Researcher: The target is an Fe-S oxidoreductase from Candidatus Coatesbacteria, with the sequence: MKRWYSPDGVRFGCQEGCAFCCRGEPGVVNVEKRERARIAAHLGLEEEEFRRRYCRRIGVGAWSLLEHPNGDCVFITPENLCSIYAVRPRQCRTYPFWRNTLASRATWEREGRECPGIGQGKLHTPADIAAYLRGEGDPS

The starting minibinder is: QRLTEEERERLAFRNNRRNEDVEFLKDEERGIVYVRIAPGVKTEEARSILEYLRERYRKIGYELIEEQ

Folding the sequences together gives this model.
Amino acid sequence: MKRWYSPDGVRFGCQEGCAFCCRGEPGVVNVEKRERARIAAHLGLEEEEFRRRYCRRIGVGAWSLLEHPNGDCVFITPENLCSIYAVRPRQCRTYPFWRNTLASRATWEREGRECPGIGQGKLHTPADIAAYLRGEGDPS
Amino acid sequence: QRLTEEERERLAFRNNRRNEDVEFLKDEERGIVYVRIAPGVKTEEARSILEYLRERYRKIGYELIEEQ
């Protein structure tokens, strides 16, 4: 069964100054064990301290990044930059290439009404997108 | 309780924001957020996520309804 974005792929490029995905709405940012270790090391913290200061537990062995009461991620700066960009979780790194946003052309276009990077920037081929869906690569 | 595709098109389009496992549709006129959790999410995690989001959205004037 062919994906709606085959054979050409889609365009996406994060726009300068945009923090749409990091601000404003309550969210859940999954952060896996390997990612927690990497982020903690980047911040100069033990993983346990990183969890205590920057995460909330959502299940056994399952954690989300914290957010401010207004819905902003705790790592977004006033300049609309992620302070942990180099080591950001896979979920953040692969946005908008998620199964739910890619479910149909309609869902992709709906996301594009909010995310100004959809339809802009470099072309991501079906092979690129397949890698992103496996949690590999970096669309940015 | 499942929204039709037509109903989903009419509602706010802020689903999936920072929520790979969660689909949101906001009905600003009614003050309702419809939420669907991806089928692969463990039950305890889904419950925890829904409890968290319900409280956060309640504070900004929204009732959260889980879509089946």

Modeller: All structures and binding outcomes here are computed predictions, with no measured affinities behind them.

Researcher: The first trial is E20->D + K26->H. The binder's loop residue E20 forms a salt bridge with target R90 and contacts Q91, W98 and N100. Its strand residue K26 pairs with target E25. What happens?

Modeller: The pair is predicted to be damaging, so the starting design remains the template, our running best. The pose shifts, D20 settles against target W98, R99 and N100, and H26 merely rests on E25. Losing both salt bridges together may be the cost.

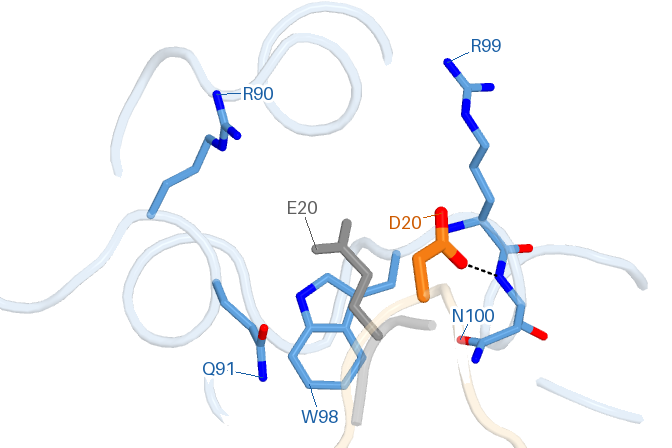
E20->D beside target R90, Q91 and W98 to N100, with the old side chain gray, the new one orange and target residues blue. The close-ups each come from a single predicted structure, whose polar contacts are dashed; some don't hold up in repeat predictions, and the text doesn't count them.

Researcher: What about R18->K + F24->N? In the binder's loop, R18 pairs with target E67 and contacts C21, C22, G71 and Q91. On the strand, F24 only grazes target P26.

Modeller: These are predicted to be advantageous, and both enter the template. K18 keeps the salt bridge, nestles against target C22, G27 and V29, and hydrogen-bonds to the backbone of E25 and G71. N24 bonds to target E25. The slimmer cation and the new polar contact could each help.

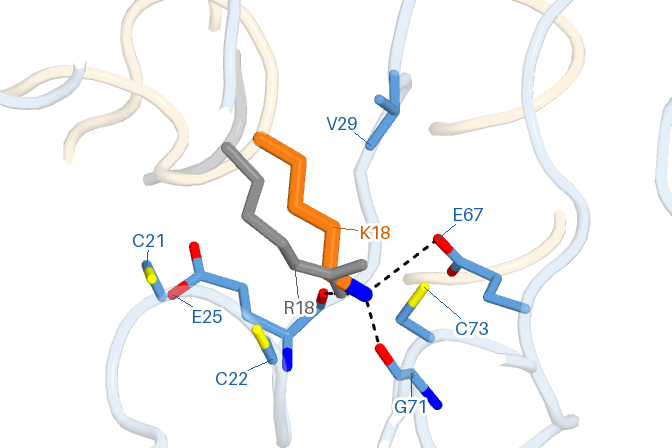
R18->K among target C21, C22, E25, V29, E67, G71 and C73.

Researcher: Next is E23->P + Y52->P. The binder's strand residue E23 brushes target N100, while Y52, in its second helix, lies against target R56 and hydrogen-bonds to E67.

Modeller: That is predicted to be severely damaging, and no reliable complex emerges. Proline lacks a backbone NH, so it could disrupt either the strand or the helix, besides removing the tyrosine's contacts.

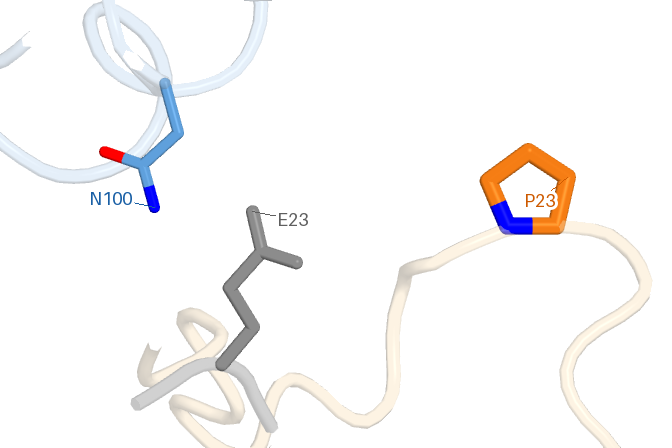
E23->P near target N100, overlaid on the template's pose.

Researcher: And R14->E + Y57->F? The binder's loop residue R14 now forms a salt bridge with target E25. Its helical Y57 hydrogen-bonds to that same glutamate and packs against it and P26.

Modeller: A heavily damaging result is predicted, with no dependable pose. Reversing the charge beside an acidic target residue is a plausible cause, though the lost hydroxyl may contribute.

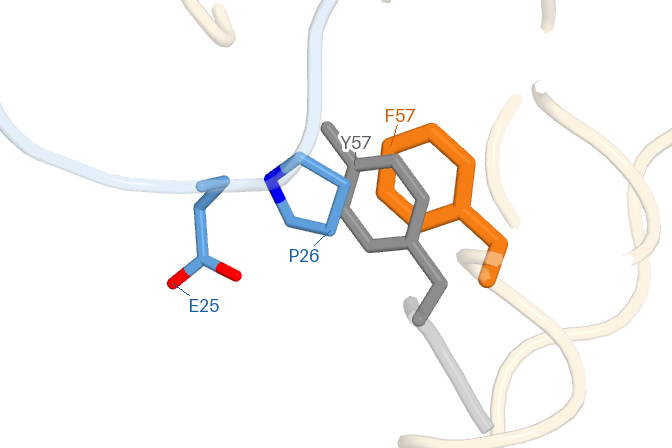
Y57->F beside target E25 and P26.

Researcher: How about V22->I + Y57->W + I60->L? The binder's strand residue V22 has no consistent contact, Y57 is as before, and I60 in the second helix touches target P26.

Modeller: The trio is predicted to be advantageous and becomes the template. I22 reaches target V28, W57 covers E25 and P26, and L60 stays on P26. Fuller hydrophobic packing probably helps, and the tyrosine's hydrogen bond appears dispensable here.

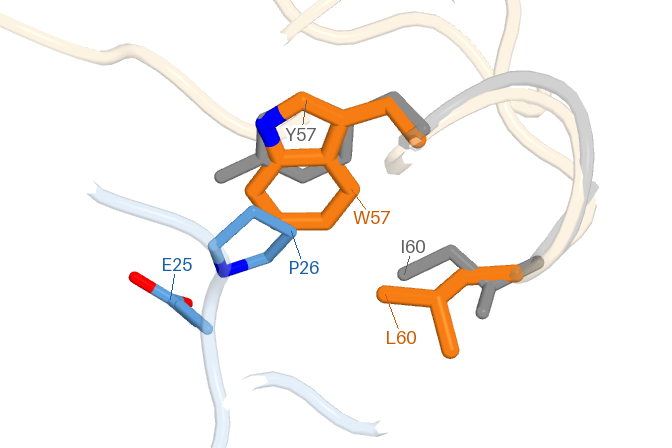
Y57->W and I60->L with target E25 and P26.

Researcher: Consider K18->E + I22->L + R56->M. Binder K18 and the helical R56 both form salt bridges with target E67 and bond to nearby backbone, while binder I22 touches target V28.

Modeller: This combination is predicted to be very damaging, leaving the binder without a credible placement. I suspect charge: both partners of target E67 disappear, and one becomes an acid that would repel it.

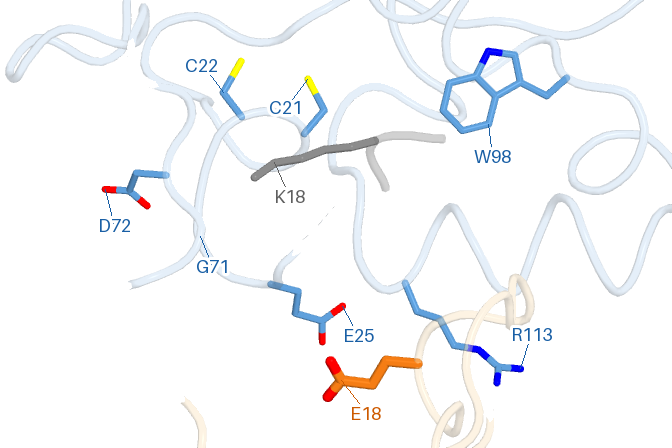
K18->E overlaid on the template's pose, with target C21, C22, E25, G71, D72, W98 and R113.

Researcher: What does E20->Y + S48->Y do? Binder E20 pairs with target R90 and touches W98, and S48 in the second helix sits against target I58.

Modeller: It is predicted to be damaging. Y20 lies on target Q91 and W98, and Y48 stays on I58. Binder N15 and N16 lose hydrogen bonds to target T101 and P26, so the added bulk may unsettle the loop.

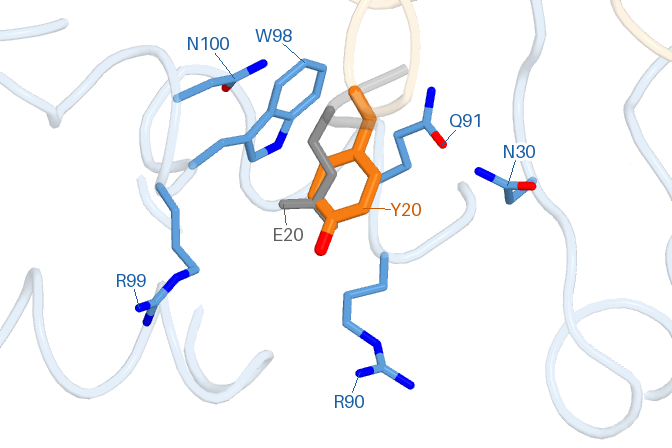
E20->Y with target N30, R90, Q91 and W98 to N100.

Researcher: Then E20->P + E45->I? Binder E20 has those same contacts, and the helical E45 touches target A62.

Modeller: These are predicted to be tolerated, with essentially no change, so the template stays. P20 packs against target Q91 and W98 and makes a backbone hydrogen bond to N100, while I45 meets I58. The new contacts may offset the missing salt bridge.

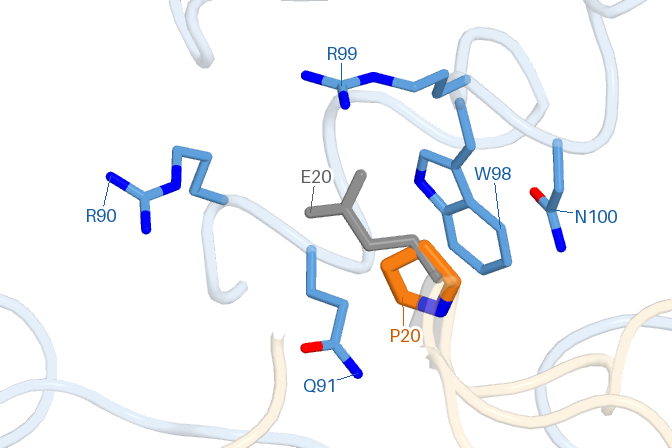
E20->P with target R90, Q91 and W98 to N100.

Researcher: Take R14->Q + R17->F, both in the binder's loop. R14 currently pairs with target E111 and touches E114. R17 pairs with target E25, packs against F20 and C21, and bonds to the backbone of F20 and R23.

Modeller: The prediction is strongly damaging, with no trustworthy pose. Two positive charges leave an acidic surface, and phenylalanine cannot supply arginine's hydrogen bonds. Either mutation could be responsible.

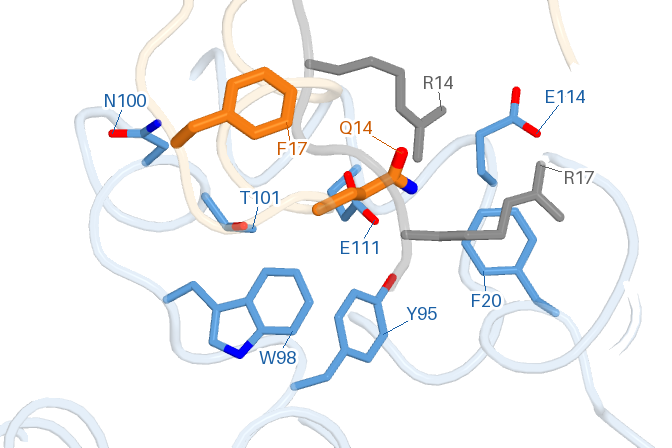
R17->F and R14->Q overlaid on the template's pose, with target F20, Y95, W98, N100, T101, E111 and E114.

Researcher: What of E20->R + L53->T? Binder E20 still contacts target R90 and W98, and L53 in the second helix covers target P26 and G27.

Modeller: Together they are predicted to be damaging. R20 touches target Q91 and W98, but T53 makes no lasting contact. Threonine is probably too short for that patch, and arginine may sit poorly near target R90.

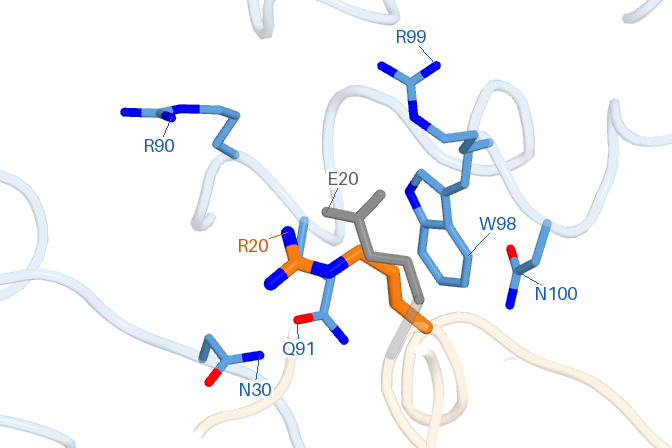
E20->R with target N30, R90, Q91 and W98 to N100.

Researcher: And A12->G + E44->D? The binder's loop residue A12 touches target R110, and its helical E44 hydrogen-bonds to the backbone of target V60.

Modeller: Shortening both is predicted to be tolerated, making no real difference, and neither is kept. G12 only skims target R110, and D44 skims I58 to V60. The original contacts seem to contribute little.

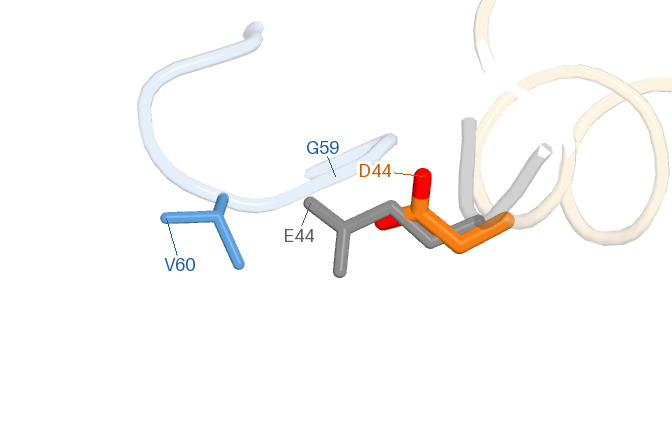
E44->D beside target G59 and V60.

Researcher: Now F13->E + K26->R + Y52->E. In the binder's loop, the backbone of F13 bonds to target R110. Binder K26 has no regular partner now, and Y52 contacts target R56 and E67.

Modeller: They are predicted to be severely damaging, and no convincing complex forms. A glutamate at binder position 52 would lose the ring's packing and face the acidic target E67, though the other mutations may share the blame.

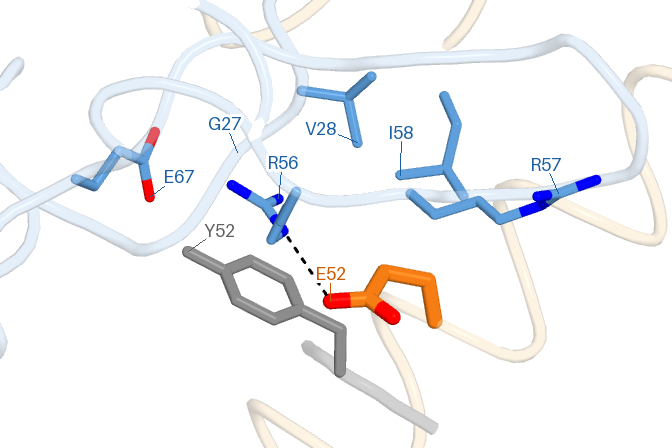
Y52->E with target G27, V28, R56 to I58 and E67.

Researcher: What about E44->A + L53->M + L60->I, all in the binder's second helix? E44 bonds to target V60, L53 covers P26 and G27, and L60 touches P26.

Modeller: The set is predicted to be damaging. A44 loses contact and M53 hardly reaches target P26, although I60 touches both P26 and N70. As with threonine, the loss of leucine's fit at binder position 53 is a likely factor.

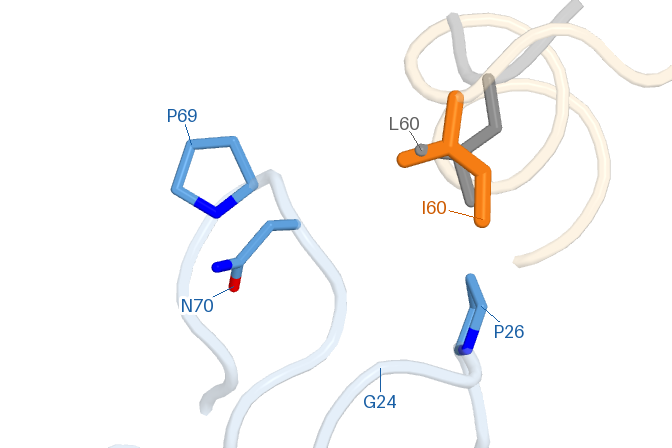
L60->I with target G24, P26, P69 and N70.

Researcher: How does K18->Y + Y52->M fare? Binder K18 tucks against target C22, G27 and V29 and pairs with E67. Binder Y52 also bonds to E67 and leans on target R56.

Modeller: It is predicted to be highly damaging. Y18 still fits against target C21, C22, G27 and V29, and M52 touches target R56 and I58, but neither engages E67. Binder R56 also comes close to the like-charged target R56. Packing apparently cannot replace the polar bonds to E67.

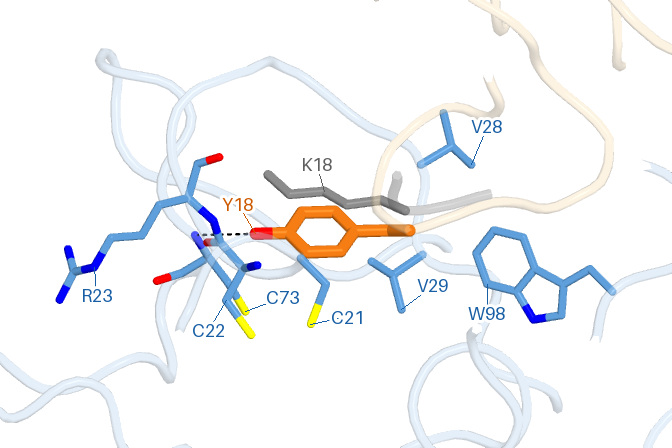
K18->Y with target C21 to R23, V28, V29, C73 and W98.

Researcher: And N15->Q + K26->E? The binder's loop residue N15 touches target W98 and hydrogen-bonds to T101, while K26 lacks a steady contact.

Modeller: This pair is predicted to be tolerated, about level with the template, which stays. Q15 keeps target W98 but loses T101, and binder E26 sits near the like-charged target E25. New bonds from binder R14 and N16 to E25 may compensate.

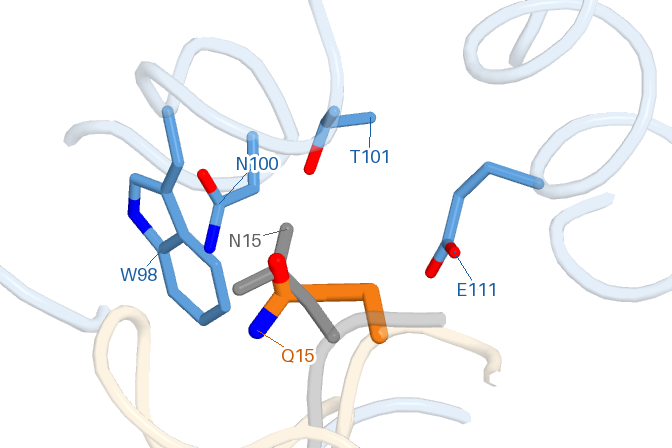
N15->Q with target W98, N100, T101 and E111.

Researcher: What follows from S48->L + W57->M? In the binder's second helix, S48 touches target I58, and W57 covers E25 and P26.

Modeller: The predicted effect is very damaging, with no reliable pose to inspect. Leucine may crowd target I58, since tyrosine there also accompanied a setback, or methionine may be a poor substitute for the broad ring.

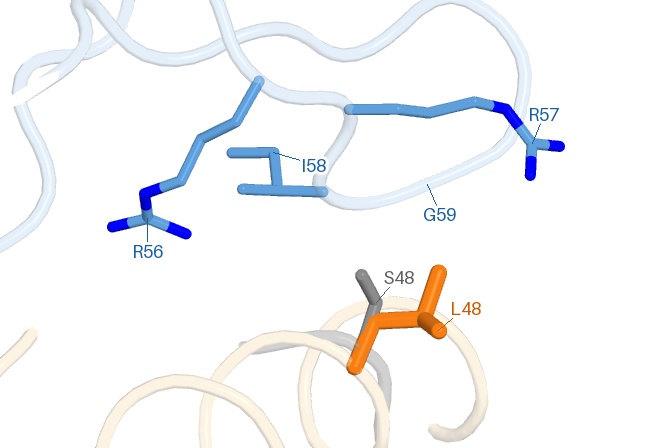
S48->L beside target R56 to G59.

Researcher: Consider N19->G + R56->L. The binder's loop residue N19 touches target V28 and bonds to its backbone. Binder R56 touches target P26, pairs with E67 and bonds to the backbone of E67 and H68.

Modeller: These are predicted to be damaging. G19 gives up target V28 for a backbone bond to N100, and L56 retains only P26. The lost polar contacts probably matter, and glycine may loosen the loop.

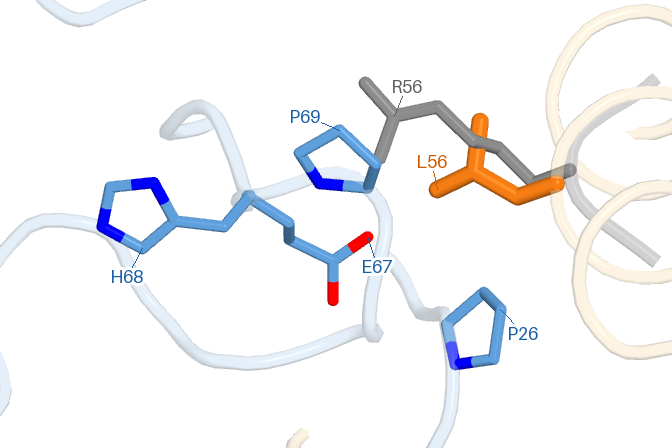
R56->L with target P26 and E67 to P69.

Researcher: What about N15->Q + E20->P? Binder N15 contacts target W98 and T101, and binder E20 contacts target R90 and W98.

Modeller: The combination is predicted to be advantageous and becomes the template. Q15 and P20 both pack against target W98, and P20 also meets Q91. Binder N16 gains a hydrogen bond to target E25, and binder S48 one to target R56. Proline may stiffen the loop, but each mutation was in a neutral pair earlier, and the contacts don't fully explain the gain.

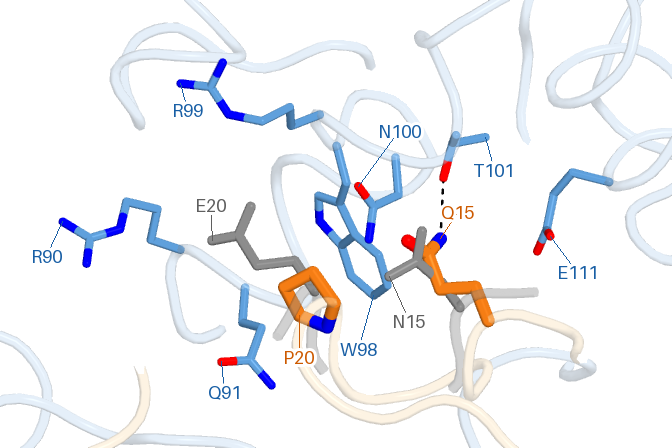
N15->Q and E20->P with target R90, Q91, W98 to T101 and E111.

Researcher: Which design is best overall?

Modeller: This latest template, predicted to bind far better than the start. It carries N15->Q + R18->K + E20->P + V22->I + F24->N + Y57->W + I60->L, and its sequence is: QRLTEEERERLAFRQNRKNPDIENLKDEERGIVYVRIAPGVKTEEARSILEYLRERWRKLGYELIEEQ

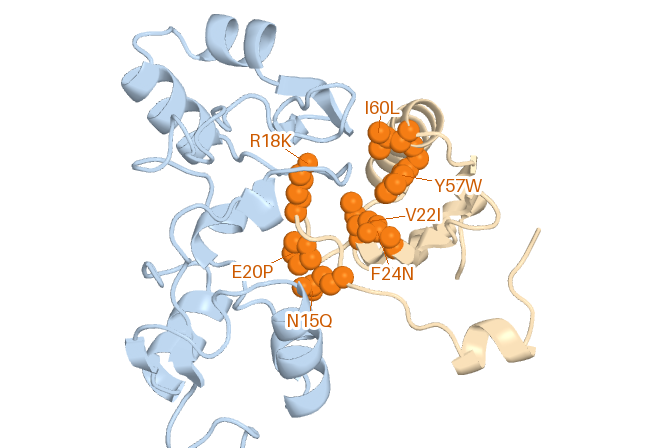
The final complex, with the target pale blue, the binder pale orange and side chains that differ from the start as orange spheres.

Researcher: So what does this target want from a binder?

Modeller: Mutations came in groups, so individual preferences are inferences. The predictions favor positive charges and hydrogen-bond donors around target E25, E67 and the neighboring backbone, supplied by binder R17, K18 and R56, with N16, N19, N24 and Y52 in support.

They also favor close hydrophobic cover of target P26 to V28, from binder I22, I49, L53, W57 and L60. Against target W98, binder Q15 and P20 work well together, with no salt bridge to R90 needed.

They disfavor acids at binder positions 14, 18 and 52, nonpolar replacements at 17 and 56, bulk at 48, and giving up the leucine at 53 or the aromatic rings at 52 and 57. Proline appears to suit the binder's loop at position 20, but is best kept out of its strand and helix.